# Binder design against a bacterial GNAT family N-acetyltransferase

The target is a bacterial GNAT family N-acetyltransferase.

Target sequence: MEQSTSASFIRPATAQDAGRIAEILVFNNRLNFFPIFKDEQYSFCEMQVVSLAQQLAESRDALARTFVWDDGVLRGFVRIQGREVEKLFVDPCFQGRGVGAALLRFAVTHFEADHLWALEANESARRFYSVHGFAPTGESRFEEGTDQRLLLLHRQN

Starting minibinder: MEEVVREIIELLSKVNPEKAKEFKEAWARNPEGDEEILKIFAYVLASLVKKGMDEEYDRLNELVGRYYAAKEAMQ

The two are predicted to dock like this:
Amino acid sequence: MEQSTSASFIRPATAQDAGRIAEILVFNNRLNFFPIFKDEQYSFCEMQVVSLAQQLAESRDALARTFVWDDGVLRGFVRIQGREVEKLFVDPCFQGRGVGAALLRFAVTHFEADHLWALEANESARRFYSVHGFAPTGESRFEEGTDQRLLLLHRQN
Amino acid sequence: MEEVVREIIELLSKVNPEKAKEFKEAWARNPEGDEEILKIFAYVLASLVKKGMDEEYDRLNELVGRYYAAKEAMQ
């Protein structure tokens, strides 16, 4: 038995993970982002597991930058672009078990990730990043096509 | 597990001999090699995408999946 930290469950994403990753994206969108954006057409018609899974499975660049937590169940993933945490999502059923923290630490330690954009209205995400050493820089921008702001958070060393 | 590791070594030896050597050494240190193996996979996969070596990327991506599936079955 491995005596590893949570990082031992993190591995590169493969095309075979595309379905589970898409599922996590759709579920997080419907549960956490739909209440903010209130866009039924986007959340329930356009975001569909099958089509997102196909897009991801065919995107070598996205897969190569994506890492999953897999302890026998794929519970979350992180996607990294340079030093940015581009995406970090945990299956809503498994939140509160340290998966998100492990994925964030992985991005920081292995890719020197130091910034990300978080929705201003997503209070739970902002608290999560604050607890893990990311603080607002004062810079913000609109999420394209919406009236919602993204805040730039930067790692405090 | 031994078969997938052999296939990984063969592919790495063709696309990045230095990383093939690093992979062999990290595999020998199991489980202390786990983090090193992940870094090798991540590095080579990204490199293959950047170089446009799509066939080699697809093969390594599949082999990485088989590697972790086999590793899980041993636990």

All structures here are computed, so every effect on binding is a prediction rather than a measurement.

## Leucine 38 to alanine

Leu38, in binder helix 3, nestles against the target's Ile10, Pro12, Phe67 and Phe106. What happens when it becomes alanine?

Predicted binding is sharply reduced, and the starting design remains the parent, the best design so far. The mutant has no reliable placement on the target, probably because alanine leaves this hydrophobic patch unfilled.

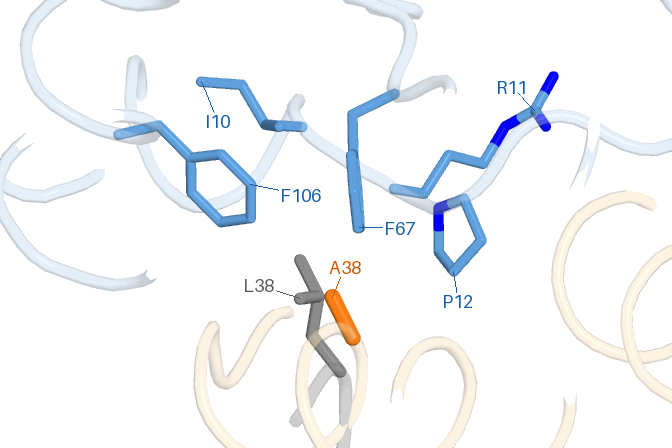
Leucine 38 to alanine, with the old side chain in gray, the new one in orange, and target Ile10, Arg11, Pro12, Phe67 and Phe106 in blue. Here and below, any dashes link polar atoms that lie close in one sampled model; only those that persist from model to model count as bonds in the text.

## Aspartate 58 to lysine

Asp58, in binder helix 4, forms a salt bridge with target Arg60. How does lysine fare here?

The result is a large predicted loss, and the parent stays. No convincing complex emerges, plausibly because attraction to Arg60 has become repulsion.

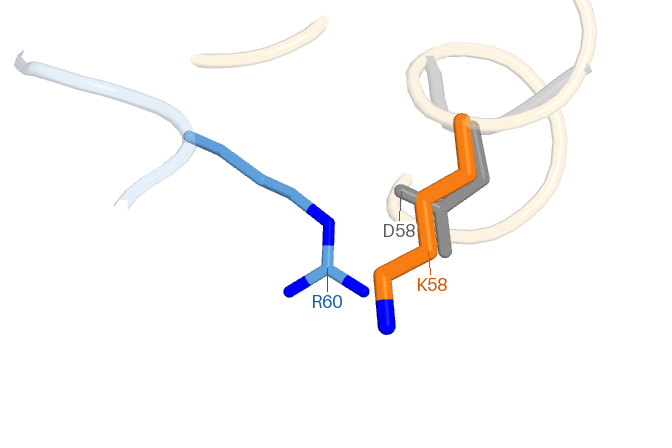
Aspartate 58 to lysine beside target Arg60, with the mutant overlaid on the parent's pose.

## Glutamate 72 to arginine

Glu72, in helix 4, hydrogen-bonds to the backbone of target Gly72 and lies near the similarly charged Asp70. What does arginine do in its place?

It brings a large predicted gain, and this mutant becomes the parent. Arg72 forms a salt bridge with target Asp70 and touches Gly72. Relief of the repulsion between acids appears to outweigh the cost of sitting near the target's positive Arg11.

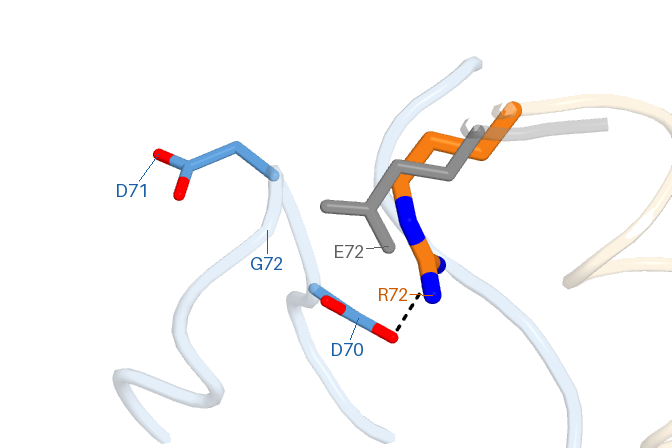
Glutamate 72 to arginine, with target Asp70, Asp71 and Gly72.

## Valine 49 to asparagine

Val49, in helix 3, rests against target Arg60 and Asp61. What follows from a change to asparagine?

The change is predicted to destabilize the complex severely, so valine stays. The binder's position becomes uncertain. Although its target neighbors are charged, valine may suit their nonpolar carbons better than an amide that is costly to take out of water.

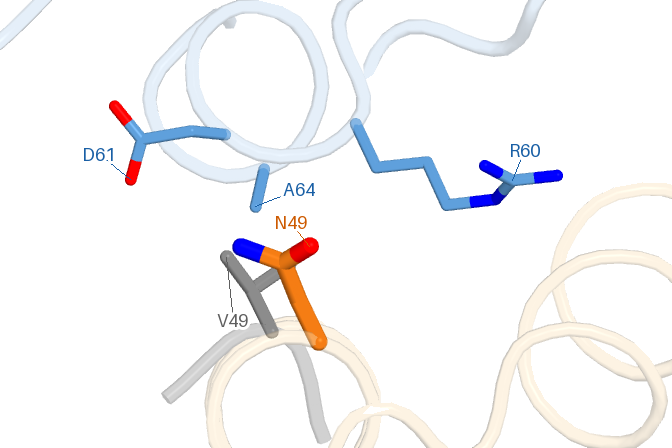
Valine 49 to asparagine, with target Arg60, Asp61 and Ala64.

## Lysine 39 to methionine

Lys39, in helix 3, leans on target His110. How does methionine compare?

Predicted binding is improved, and Met39 joins Arg72 in the parent. Methionine keeps the His110 contact and reaches target Phe106 and Phe111, while binder Leu38 picks up target Arg11. A flexible, uncharged side chain probably fits this aromatic cluster better than a charged one.

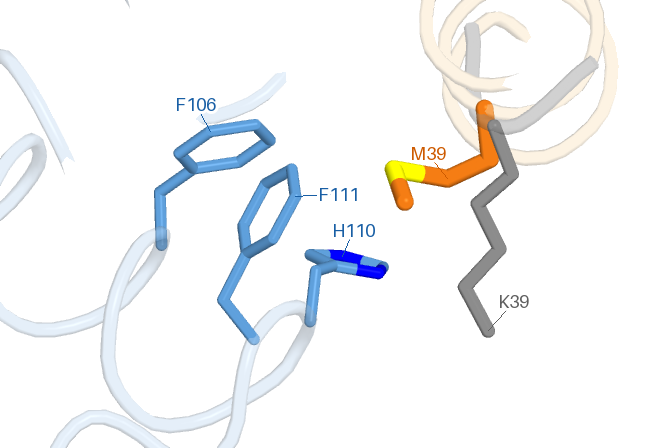
Lysine 39 to methionine, with target Phe106, His110 and Phe111.

## Tyrosine 57 to aspartate

Tyr57, in helix 4, lies against target Arg60 and Ala64 and hydrogen-bonds to the Arg60 backbone. What if it becomes aspartate?

Predicted binding falls steeply, and the change is dropped. No dependable binding mode is found. An acid could in principle pair with Arg60, but that seems no substitute for the ring's broad surface.

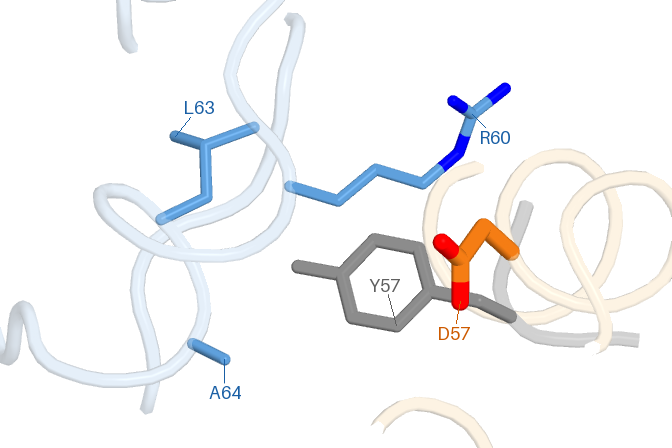
Tyrosine 57 to aspartate, overlaid on the parent's pose, with target Arg60, Leu63 and Ala64.

## Arginine 72 to asparagine

In the current parent's model, Arg72 hydrogen-bonds to the backbone of target Asp70 and touches Asp71 and Gly72. What is the effect of asparagine?

Predicted binding is essentially unchanged, and the parent keeps arginine. Asn72 only grazes target Asp70. This suggests that the earlier gain owes more to removing glutamate's negative charge than to any particular arginine contact.

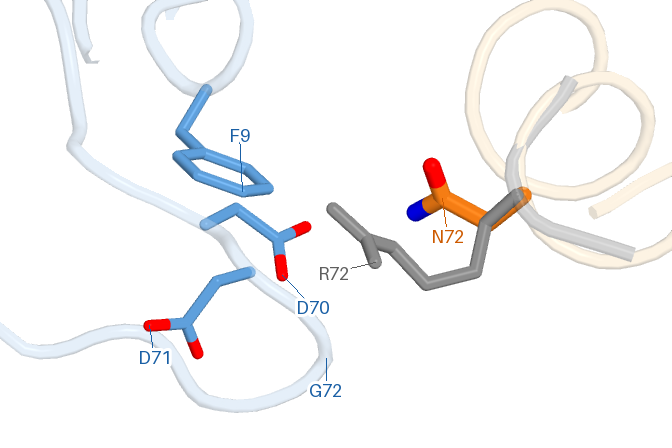
Arginine 72 to asparagine, with target Phe9, Asp70, Asp71 and Gly72.

## Tyrosine 68 to glutamine

Tyr68, in helix 4, covers target Arg11 and Pro12. How does the complex respond to glutamine?

A large predicted loss follows, so tyrosine is retained. The mutant cannot be placed with confidence. Losing the ring's contacts may contribute, but the cause is unclear.

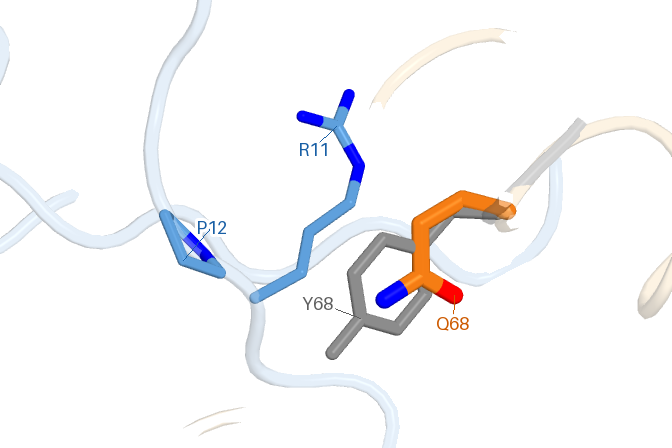
Tyrosine 68 to glutamine, with target Arg11 and Pro12.

## Tyrosine 57 to phenylalanine

Binder Tyr57 contacts target Arg60 and Ala64, with a hydrogen bond to the Arg60 backbone. What happens with phenylalanine, the same ring without the hydroxyl?

This change is predicted to stabilize the complex and is carried forward with Met39 and Arg72. Phe57 gives up the hydrogen bond, still touches Arg60 and Ala64, and adds target Leu63. The site appears to value a nonpolar ring above that bond.

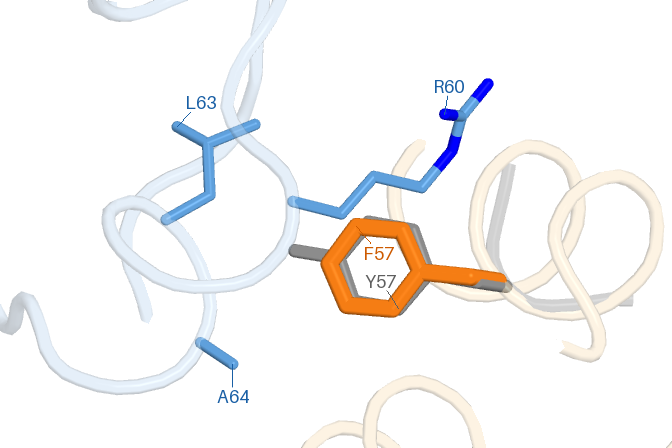
Tyrosine 57 to phenylalanine, with target Arg60, Leu63 and Ala64.

## Asparagine 61 to tyrosine

Asn61, in helix 4, meets a target loop, touching Thr14 and hydrogen-bonding to the backbone of Ala13 and Ala15. What does tyrosine do here?

Predicted binding is greatly reduced, and asparagine stays. Tyr61 keeps the bond to Ala13, loses the one to Ala15, and contacts target Ala13, Thr14 and Leu63. Binder Leu38 gains target Pro12, but Phe57 parts from target Leu63 and Arg72 from target Gly72. The bulky ring may crowd Phe57 and shift the helix.

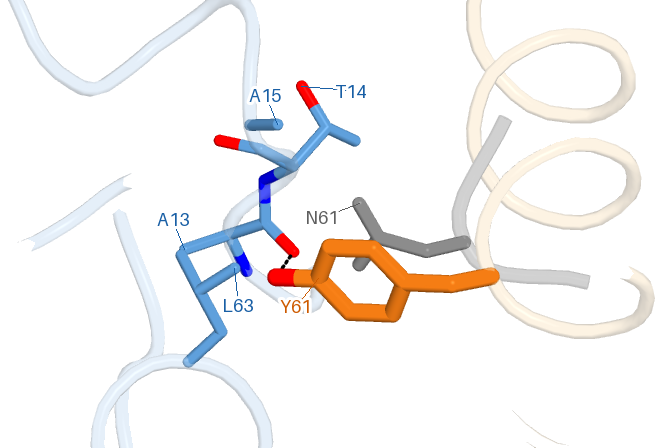
Asparagine 61 to tyrosine, with target Ala13, Thr14, Ala15 and Leu63.

## Glutamate 35 to aspartate

Glu35, in helix 3, sits against target His110. What comes of shortening it to aspartate?

There is no clear predicted gain or loss, and the parent stands. Asp35 touches His110 and hydrogen-bonds to it, while binder Leu38 gains target Pro12 and Arg72 loses target Gly72. These small shifts may offset one another.

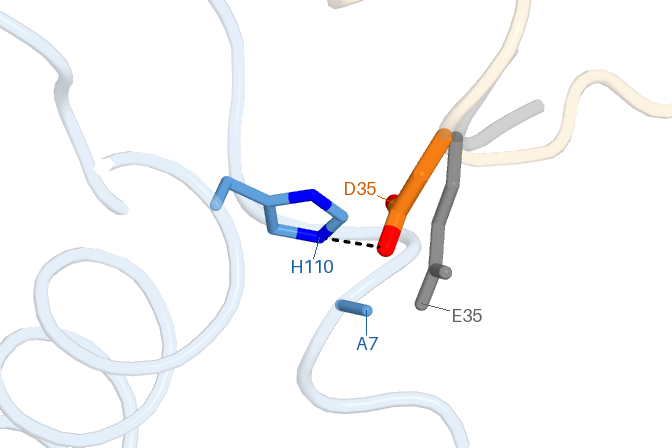
Glutamate 35 to aspartate, with target Ala7 and His110.

## Aspartate 58 to proline

Binder Asp58 still pairs with target Arg60. How does a proline mutant behave?

Proline is predicted to destabilize the complex greatly and is not kept. The bound arrangement is left in doubt. Proline cannot form the salt bridge and probably also distorts helix 4, effects that this mutant cannot separate.

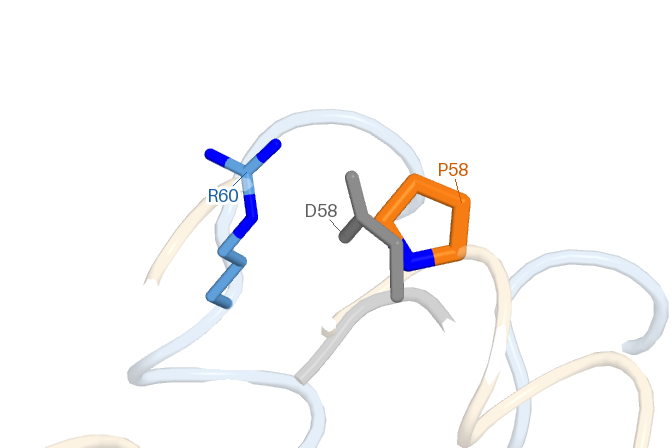
Aspartate 58 to proline beside target Arg60, with the mutant overlaid on the parent's pose.

## Aspartate 58 to arginine

What if Asp58, the binder's salt-bridge partner for target Arg60, becomes arginine?

The predicted loss is large, and aspartate remains. The binder is modeled in a different position, where Arg58 pairs with target Asp91 and lies near the positive Arg20. Binder Glu35, Leu38 and Arg72 lose their respective links to target His110, Ile10 and Asp70. The new salt bridge likely reflects displacement from the original site, where Arg60 would repel arginine.

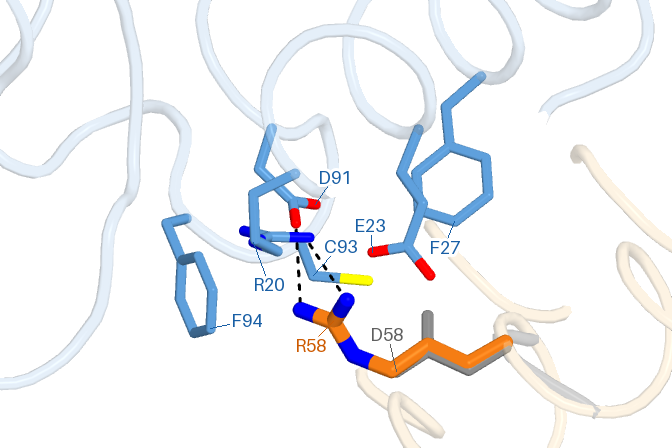
Aspartate 58 to arginine, with the parent overlaid on the mutant's pose near target Arg20, Glu23, Phe27, Asp91, Cys93 and Phe94.

## Asparagine 61 to leucine

Binder Asn61 bonds to the backbone of target Ala13 and Ala15 and touches Thr14. How does leucine, similar in size but nonpolar, compare?

Predicted binding holds about level, and the parent keeps asparagine. Leu61 touches Thr14 without the hydrogen bonds, while Phe57 loses target Leu63 and Arg72 loses target Gly72. The tyrosine mutant loses those two contacts as well, so bulk seems the likelier explanation for its result.

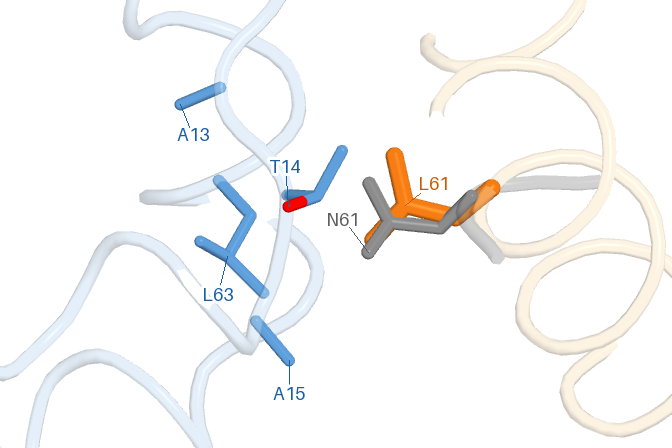
Asparagine 61 to leucine, with target Ala13, Thr14, Ala15 and Leu63.

## Phenylalanine 57 to glutamine

Binder Phe57 lies across target Arg60, Leu63 and Ala64. What results from glutamine?

Predicted binding is much reduced, so phenylalanine stays. Gln57 touches Arg60 and hydrogen-bonds to it, but no longer reaches Leu63 or Ala64. Together with the aspartate and tyrosine comparisons, this points to hydrophobic coverage as the position's main job.

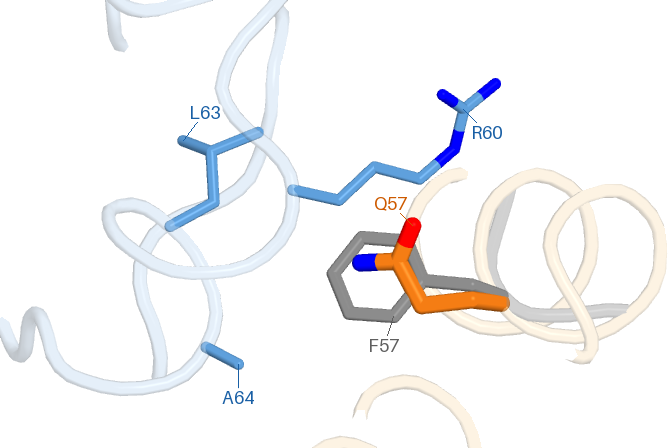
Phenylalanine 57 to glutamine, with target Arg60, Leu63 and Ala64.

## Tyrosine 68 to serine

Binder Tyr68 rests on target Arg11 and Pro12. What happens when it shrinks to serine?

The mutant is predicted to bind about as well as the parent, which keeps tyrosine. Ser68 hydrogen-bonds to Arg11, and binder Leu38 and Leu45 gain contact with Pro12, perhaps making up for the ring. The ring therefore seems dispensable, and the contacts do not explain why glutamine, in an earlier parent, fares so differently.

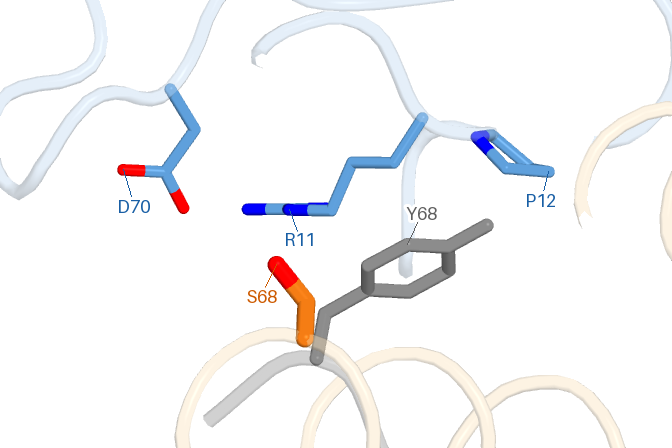
Tyrosine 68 to serine, with target Arg11, Pro12 and Asp70.

## Alanine 46 to valine

Ala46, in helix 3, just brushes target Ala64. What does the larger valine do?

Predicted binding hardly moves, and alanine is retained. Val46 makes fuller contact with Ala64, but the extra surface apparently adds little.

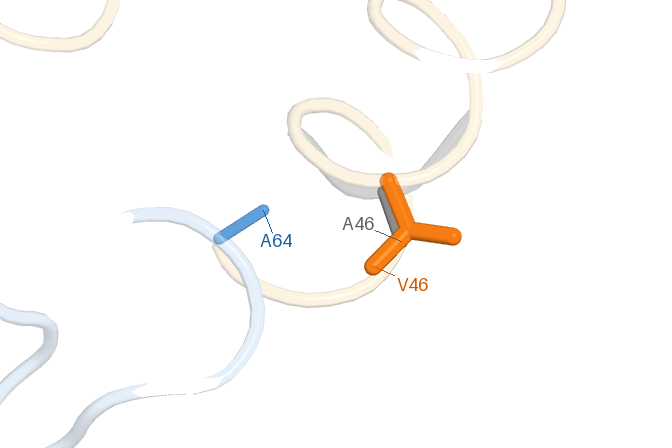
Alanine 46 to valine, with target Ala64.

## Glutamate 35 to isoleucine

Binder Glu35 touches target His110. How does the hydrophobic isoleucine fare in its place?

The predicted effect is roughly neutral, and the change is not adopted. Ile35 also touches His110, and binder Leu38 gains target Pro12. The contact with histidine seems not to need a negative charge.

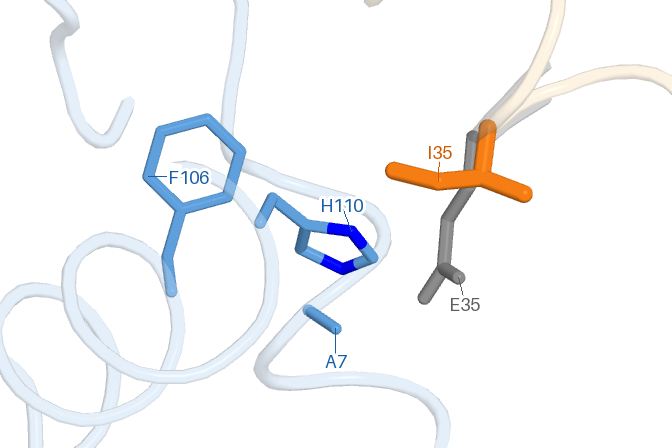
Glutamate 35 to isoleucine, with target Ala7, Phe106 and His110.

## Glutamate 35 to valine

What if binder Glu35, lying against target His110, becomes the more compact valine?

Predicted binding is about the same, so glutamate stays. Val35 preserves the His110 contact. Every side chain tried here reaches that residue, which may explain the position's tolerance.

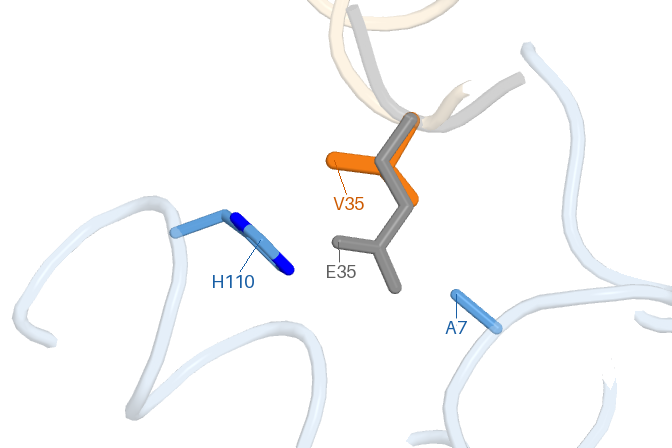
Glutamate 35 to valine, with target Ala7 and His110.

## The resulting design

The best design overall carries lysine 39 to methionine, tyrosine 57 to phenylalanine and glutamate 72 to arginine. It shows a large predicted gain over the start, and its interface is modeled with confidence.

Final minibinder: MEEVVREIIELLSKVNPEKAKEFKEAWARNPEGDEEILMIFAYVLASLVKKGMDEEFDRLNELVGRYYAAKRAMQ

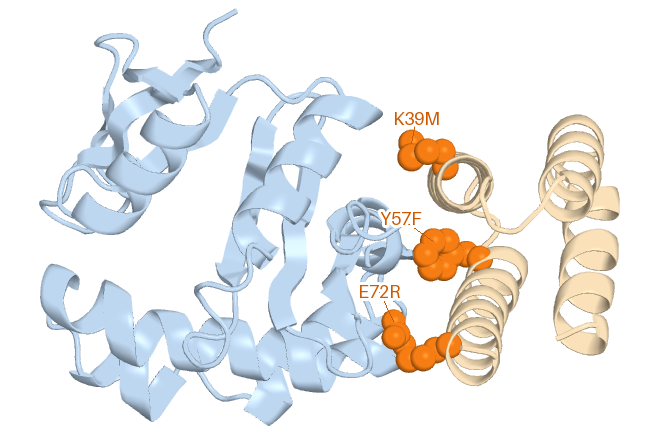
The whole final complex, with the target in pale blue, the binder in pale orange, and side chains that differ from the start as orange spheres.

## What this target wants from a binder

On helix 3, the predictions favor nonpolar side chains: Leu38 against target Ile10, Phe67 and Phe106, Met39 against Phe106, His110 and Phe111, and Val49 beside Arg60 and Asp61. They argue against shrinking position 38 to alanine or putting polar asparagine at 49.

On helix 4, they favor a nonpolar ring at 57, over target Arg60, Leu63 and Ala64, and aspartate at 58 to pair with Arg60. Position 72, near target Asp70, does best without a negative charge, with arginine and asparagine serving about equally. Position 61 accepts a medium-sized residue, whether asparagine or leucine. The choices predicted to do harm are aspartate or glutamine at 57, a positive charge or proline at 58, bulky tyrosine at 61, and glutamine at 68, where both tyrosine and serine serve.

Position 35 appears permissive, and 46 accepts alanine or valine. Binder Ala42, Asp54 and Val64 also contact the target in the model, at Phe67, Arg60 and Pro12 respectively, but no mutant tests their contribution.